The target is the anti-sigma factor antagonist from a Leptospiraceae bacterium.

Target sequence: MNISHTDRGTLTIIKLTGKFDIEQTEHFEASFAEIIARRPEIISLDMNELNFIDSSGMGALIKALNTVKNAGAEMILFGLKPMIMNVFKLAKLDSFFKVMTAEDFERKYGDDSD

Starting binder sequence: SLEEEVEKIVEELEEEIEENPDDLDALFKLFDKLNKLGRKLLRNVGNDEESREKFKEEFSRALQKALRRIRKLIRRRRRRRRRRRRRQ

The two are predicted to dock like this:
Amino acid sequence: MNISHTDRGTLTIIKLTGKFDIEQTEHFEASFAEIIARRPEIISLDMNELNFIDSSGMGALIKALNTVKNAGAEMILFGLKPMIMNVFKLAKLDSFFKVMTAEDFERKYGDDSD
Amino acid sequence: SLEEEVEKIVEELEEEIEENPDDLDALFKLFDKLNKLGRKLLRNVGNDEESREKFKEEFSRALQKALRRIRKLIRRRRRRRRRRRRRQ
């Protein structure tokens, strides 16, 4: 899995590409810790190119959500493929996360959204 | 066994989760321990891709079982809270 990020002011967008399983959790957690240390107001996960996630990956996202909320920030997931969204729904974890389509995310948080 | 180790971690945190079902701090602790366990055990499987994939599938199944148990606890606690509010 590839992890990258960009900043748009106090919004950080983390892009997840490929497969998110137990082997990727340590890398994700390290990258996430570096990002949250910069104190963004909003952390978003771009999941348009995420093709697989398992229970370990979802666990890492729950940990990240807790960290974001304790820091007083907001976390948003966007661009989930239908198969990925079904994994969240089957685990009954979808209600913990704020989820948006890629179109709605860009409309609300895009550079020219004003 | 893998299932036994996962179950022990769930049992350690079961009471805390039941007392505060909407509290992500307990879920953070749970998944922190479970993912650390999974990473530790995966290091002992070696570099053979087939063995690593088998372990990841087995570990994911054990976590799914743990999640089903956790969801049951959360649902029971939420129903009790709704009944108390109605009786006020």
């Amino acid at each position: 899995m590839n992890i990258s990020h960009t900043d748009r002011g106090t919004l950080t967008i983390i892009k997840l590409t490929g497969k998110f399983d137990i082997e990727q959790t340590e890398h994700f957690e390290a990258s996430f810790a570096e990002i949250i240390a910069r104190r963004p107001e909003i952390i978003s996960l771009d999941m348009n190119e995420l093709n697989f996630i398992d229970s370990s990956g979802m666990g890492a996202l729950i940990k990240a959500l807790n960290t974001v909320k304790n820091a007083g920030a907001e976390m948003i997931l966007f661009g989930l493929k239908p198969m990925i969204m079904n994994v969240f729904k089957l685990a009954k974890l979808d209600s913990f996360f704020k989820v948006m389509t890629a179109e709605d995310f860009e409309r609300k948080y895009g550079d020219d959204s004003d | 066994s893998l299932e036994e180790e996962v179950e022990k971690i769930v049992e350690e945190l079961e009471e805390e989760i039941e007392e505060n079902p909407d509290d992500l701090d307990a879920l953070f602790k749970l998944f922190d321990k479970l993912n650390k366990l999974g990473r530790k055990l995966l290091r002992n499987v070696g570099n053979d891709e087939e063995s690593r994939e088998k372990f990841k599938e087995e570990f994911s199944r054990a976590l799914q079982k743990a999640l089903r148990r956790i969801r049951k606890l959360i649902r029971r606690r939420r129903r009790r809270r709704r009944r108390r509010r109605r009786r006020q």

All structures and outcomes here were computed, and none was tested by experiment.

## Mutant 1: F31A

With F31A in the binder's second helix, predicted affinity was about that of the starting design, the first incumbent. The phenylalanine had lain against target G59, I62 and K63, whereas alanine reached only G59. Binder D25 also lost its hydrogen bonds to target N66. The contacts don't explain why these losses were tolerated.

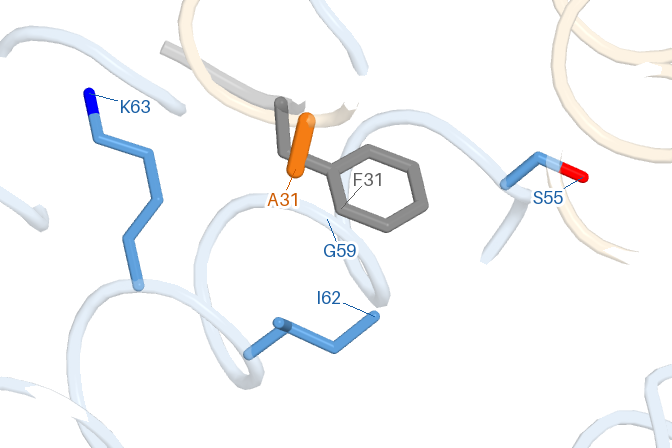
F31A near target S55, G59, I62 and K63, with the old side chain gray, the new one orange and target residues blue. In every panel, a dashed line is a polar contact in that particular model; the text goes by what most predictions agree on, which may be fewer bonds.

## Mutant 2: R39L

The R39L mutant, also in helix 2, was predicted to bind about as well as the incumbent. Leucine kept the arginine's contact with target I22 and E26 but gave up a hydrogen bond to T25 and a salt bridge with E29. Those polar links apparently added little net benefit.

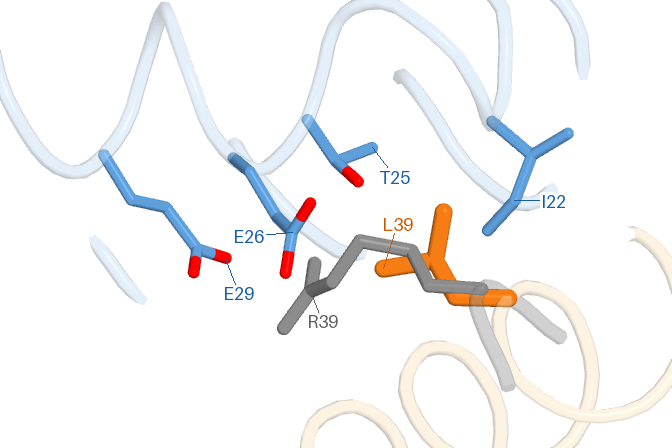
R39L near target I22, T25, E26 and E29.

## Mutant 3: D32L

With D32L in helix 2, the modelled grip loosened sharply. Aspartate had formed a salt bridge with target K63, while leucine made no lasting contact. Binder L24 and D25 also lost their hold on target N66. A greasy side chain probably suited this charged spot poorly and unsettled its neighbors.

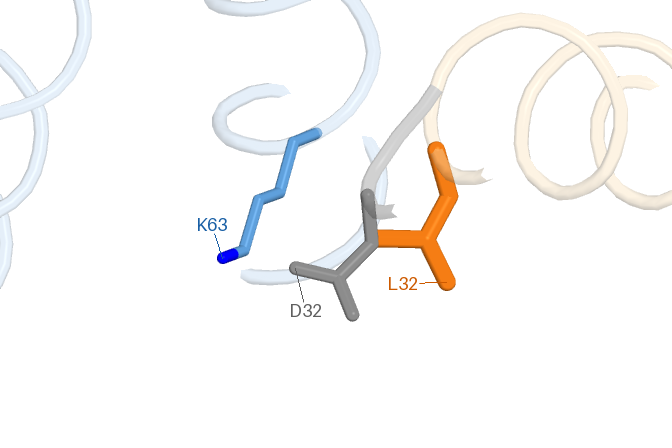
D32L near target K63.

## Mutant 4: N35L

The computed effect of N35L, midway along helix 2, was better binding. Asparagine had touched target I22 and S56 and hydrogen-bonded to the S56 backbone. Leucine gave up that bond but kept both neighbors and reached T25 and A60 as well. Filling this space with nonpolar bulk seemed worth more than the bond. This mutant became the incumbent.

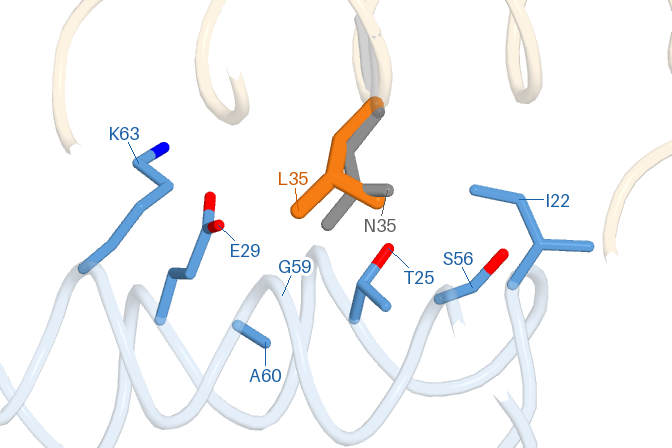
N35L near target I22, T25, S56, G59 and A60.

## Mutant 5: D25N

Once D25N was in place, early in helix 2, expected affinity was essentially unchanged. Asparagine reproduced the aspartate's hydrogen bonds to target N66 and N70, suggesting that these neutral partners did not need a negative charge. The incumbent stayed.

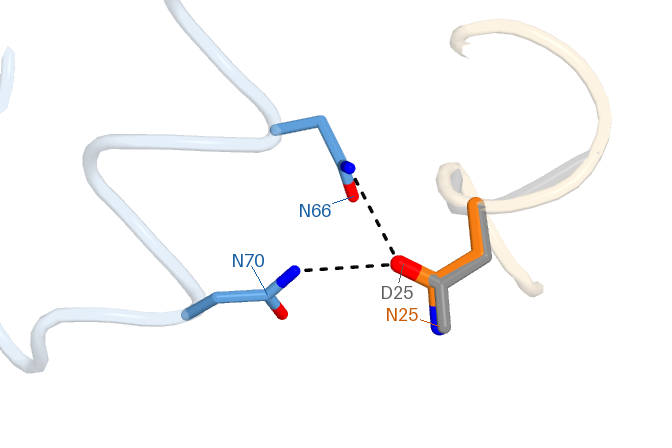
D25N near target N66 and N70.

## Mutant 6: G38L

Against the incumbent, the helix 2 mutant G38L was predicted to be the weaker binder. Glycine had only grazed target I22. Leucine made fuller contact with it, but binder D25 lost a hydrogen bond to target N66. The added bulk may have nudged the helix out of its preferred seat.

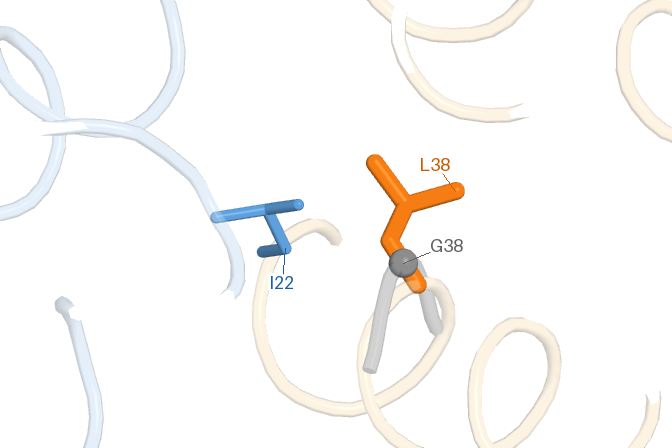
G38L near target I22.

## Mutant 7: L13T and A62I

With L13T in helix 1 and A62I in helix 3, the modelled grip neither tightened nor loosened. Neither position engaged the target before or after. Binder S60 and Q64 picked up hydrogen bonds to target S55, to no evident benefit, and the swaps were dropped.

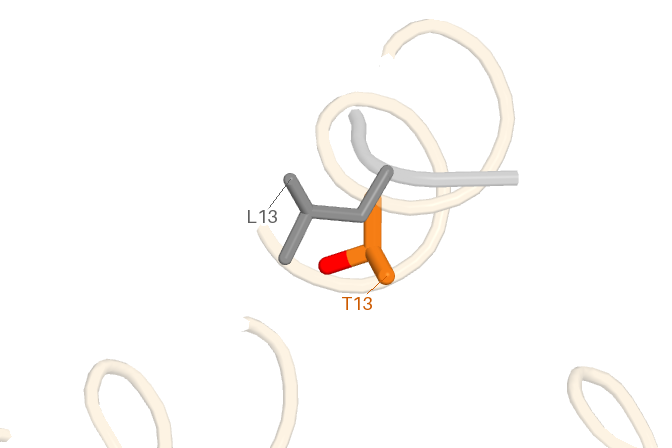
L13T, with no target residue close enough to draw.

## Mutant 8: L24W and D32S

Together, L24W and D32S in helix 2 left computed binding comparable to the incumbent's, and neither was kept. Tryptophan retained the leucine's contacts with target L65, N66, K69 and F96, adding I62 and a hydrogen bond to N66. Serine still touched target K63, without the salt bridge.

A gain at one site may have hidden a loss at the other. Alternatively, a small polar residue was enough at 32, and the trouble with D32L went beyond the missing charge.

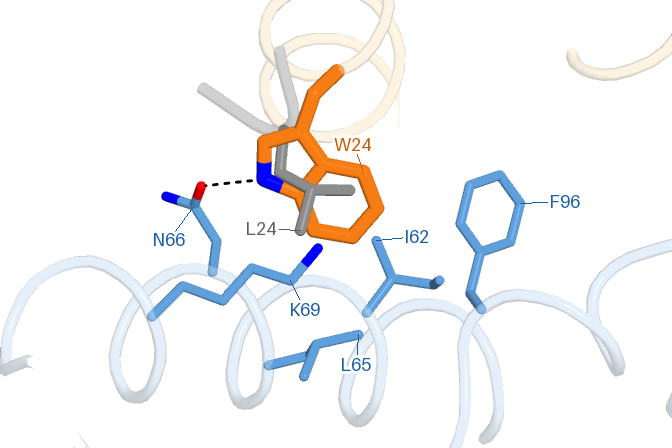
L24W near target I62, L65, N66, K69 and F96.

## Mutant 9: L35Y

Once L35Y was in helix 2, predicted affinity fell steeply. Tyrosine kept the leucine's partners, added target G59 and K63, and hydrogen-bonded to the backbone of S56 and A60. Farther along, however, binder L24 lost target F96, and binder D25 lost a hydrogen bond to target N66. The ring was probably too large for a space that suited leucine, disturbing the rest of the helix.

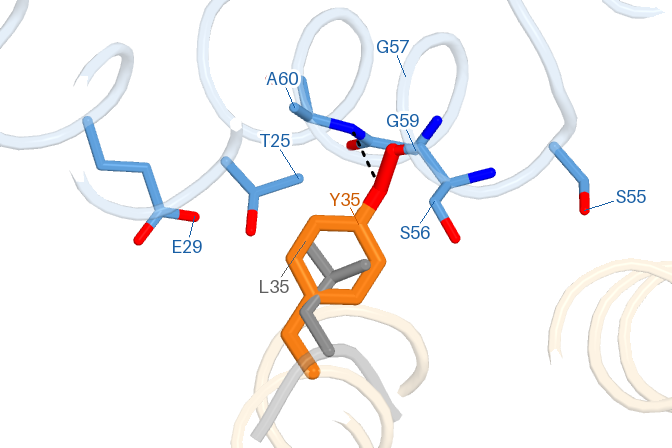
L35Y near target T25, S55, S56, G59 and A60.

## Mutant 10: L63R and R71G

The mutant carrying L63R and R71G, both in helix 3, was predicted to bind far more weakly than the incumbent. Leucine had rested against target S55 and S56. Arginine added hydrogen bonds to both and a salt bridge with D54. At 71, glycine lost most of the arginine's contact with target K92, and binder R75 ended up near that like charge.

Glycine can destabilize a helix, and burying arginine can be costly, so either swap or both may have been responsible.

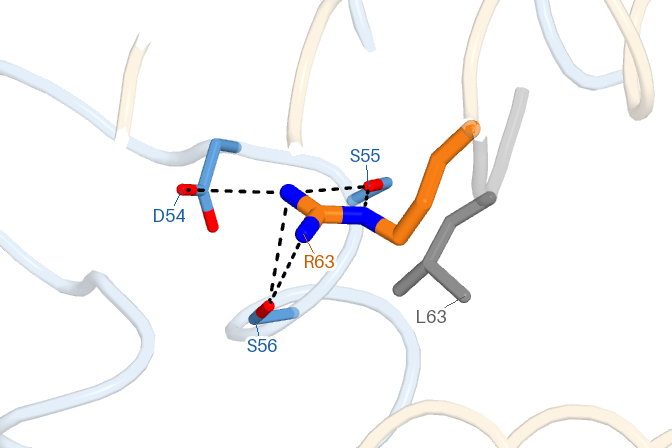
L63R near target D54, S55 and S56.

## Mutant 11: F28A and L63A

With F28A in helix 2 and L63A in helix 3, the modelled grip tightened. A28 still touched target K63 and N66, as the phenylalanine had. A63 only brushed target S55 and no longer reached S56, while binder S60 gained hydrogen bonds to S55.

Trimming both side chains may have let the helices settle better against these polar residues, though neither swap was tested alone. Both joined N35L in the new incumbent.

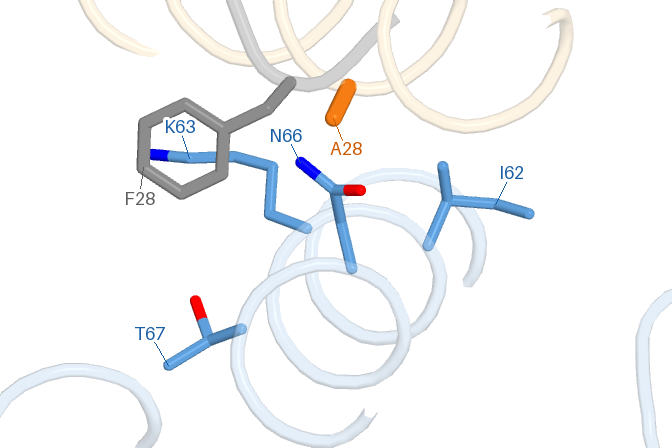
F28A near target I62, K63, N66 and T67.

## Mutant 12: I70F

I70F, in helix 3, had no clear effect on computed binding and was dropped. Neither side chain held on to the target. Next door, binder R71 traded a hydrogen bond to the backbone of target K92 for one to that of A91, apparently an even exchange.

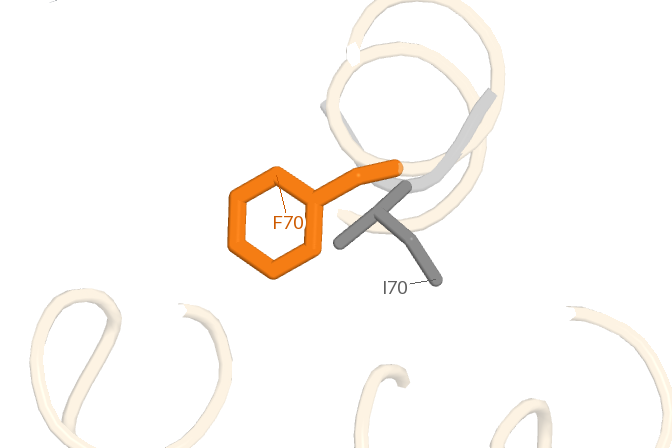
I70F, with no target residue close enough to draw.

## Mutant 13: N20H and R87N

With N20H in the loop before helix 2 and R87N at the end of helix 3, expected affinity stayed level. Both sites were off the interface before and after, which probably explains the indifference, although binder A28 lost contact with target K63. The incumbent remained.

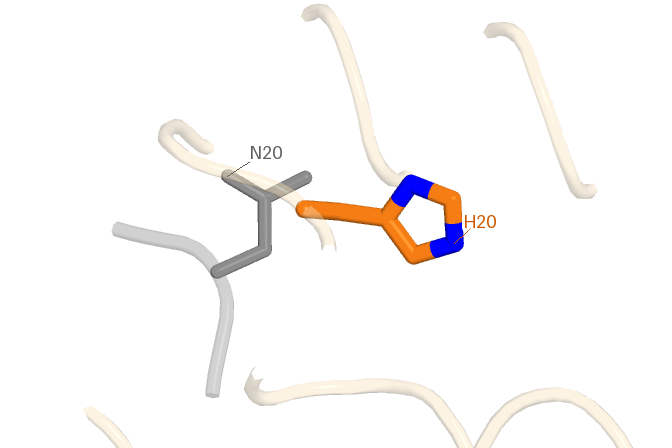
N20H, with no target residue close enough to draw.

## Mutant 14: Q64L and R85K

Combining Q64L and R85K in helix 3 gave a binder predicted to match the incumbent, without replacing it. Glutamine had hydrogen-bonded to target S55, whereas leucine simply leaned on it, and binder L67 lost contact with target A91. Position 85 stayed clear of the target with either basic residue.

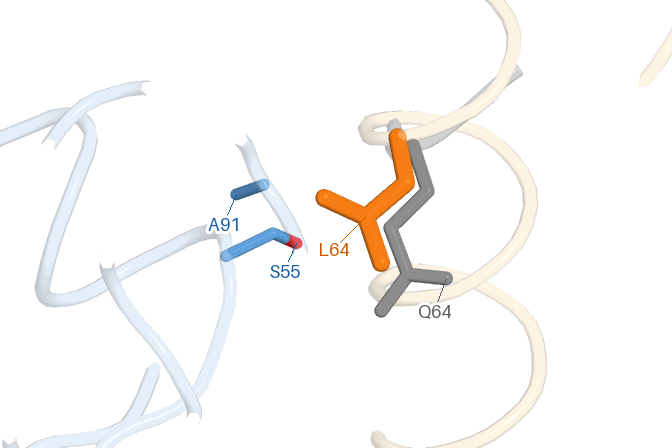
Q64L near target S55 and A91.

## Mutant 15: Q64L

With Q64L alone, the modelled grip again held steady. The same exchange of a hydrogen bond for nonpolar contact occurred at target S55, and binder L67 again lost target A91. The glutamine's bond therefore looked dispensable, and R85K had apparently masked nothing. Q64 was retained.

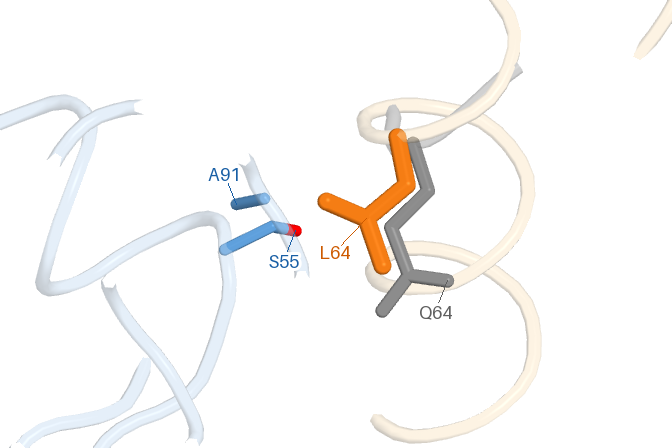
Q64L, as a single swap, near target S55 and A91.

## Mutant 16: L27V and D32P

The computed effect of L27V with D32P, both in helix 2, was reduced binding. Valine kept the leucine's contact with target F96 and added I62. Proline touched target K63 but could not form the salt bridge. Binder L24 and D25 lost interactions with target N66, and binder A28 lost target K63.

Proline disrupts a helix's backbone hydrogen bonding, making it the likelier cause, but valine is also a poorer helix former than leucine and could have contributed.

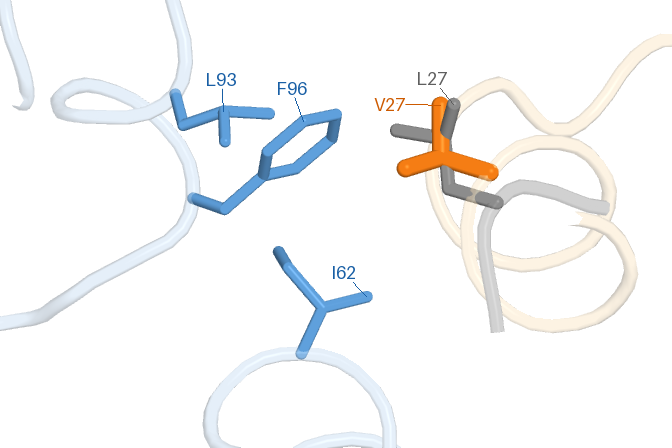
L27V near target I62, L93 and F96.

## Mutant 17: D25N

When D25N was added to helix 2 of the newer incumbent, predicted affinity hardly moved. This time the aspartate's hydrogen bond to target N66 dwindled to a glancing contact, and binder R71 lost its bond to the backbone of target K92. Neither bond seemed essential, and the swap was not kept.

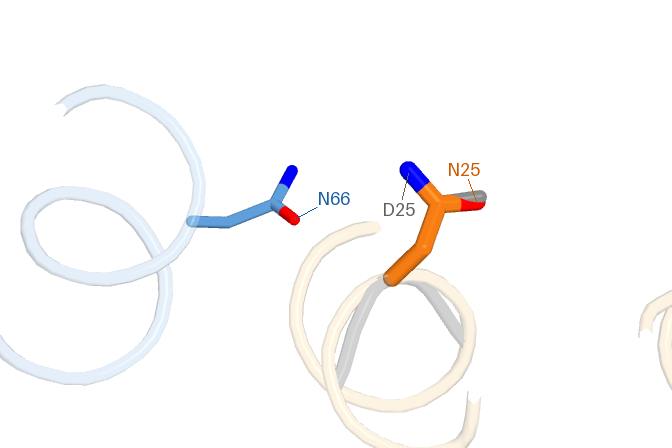
D25N near target N66.

## The best design and what the target wants

Mutant 11 was the best overall. It carried F28A, N35L and L63A, had a confidently modelled interface, and was predicted to bind far better than the starting design.

Final binder sequence: SLEEEVEKIVEELEEEIEENPDDLDALAKLFDKLLKLGRKLLRNVGNDEESREKFKEEFSRAAQKALRRIRKLIRRRRRRRRRRRRRQ

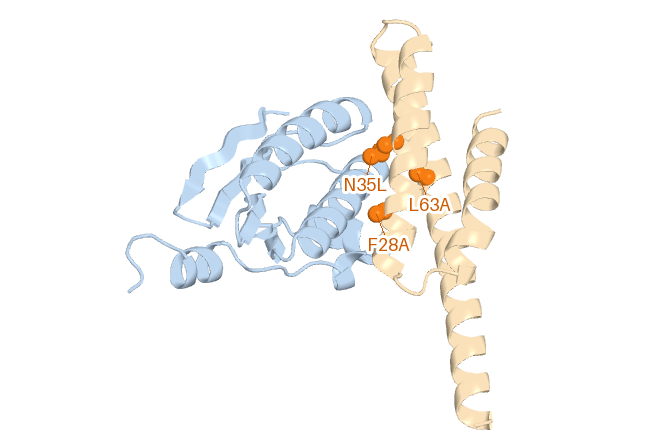
The final complex, with the target pale blue, the binder pale orange and side chains that differ from the start as orange spheres.

The predictions favored a binder whose second helix laid nonpolar side chains along the target: L24 and L27 at target F96, F31 at target G59 and I62, and L35 at target T25, S56 and A60. Position 35 gave the clearest lesson, with a medium aliphatic residue beating both asparagine and tyrosine, while 31 tolerated alanine. Small residues were favored at binder 28 and 63, as a pair, and glycine beat leucine at 38.

Around that core, the models favored a polar residue at binder 32 facing target K63, with aspartate the safest choice. Binder R52 and K56 paired with the acidic patch of target D21 and E23, and binder S60 hydrogen-bonded to target S55, though these positions were never varied. Binder 25, 39 and 64 were more forgiving.

The predictions argued against excess bulk at 35 or 38, leucine at 32, and the combinations that put proline or glycine into an interface helix. Several weaker mutants gained contacts at the swapped site while losing them elsewhere, so the fit of the whole helix appeared to matter more than any one new bond.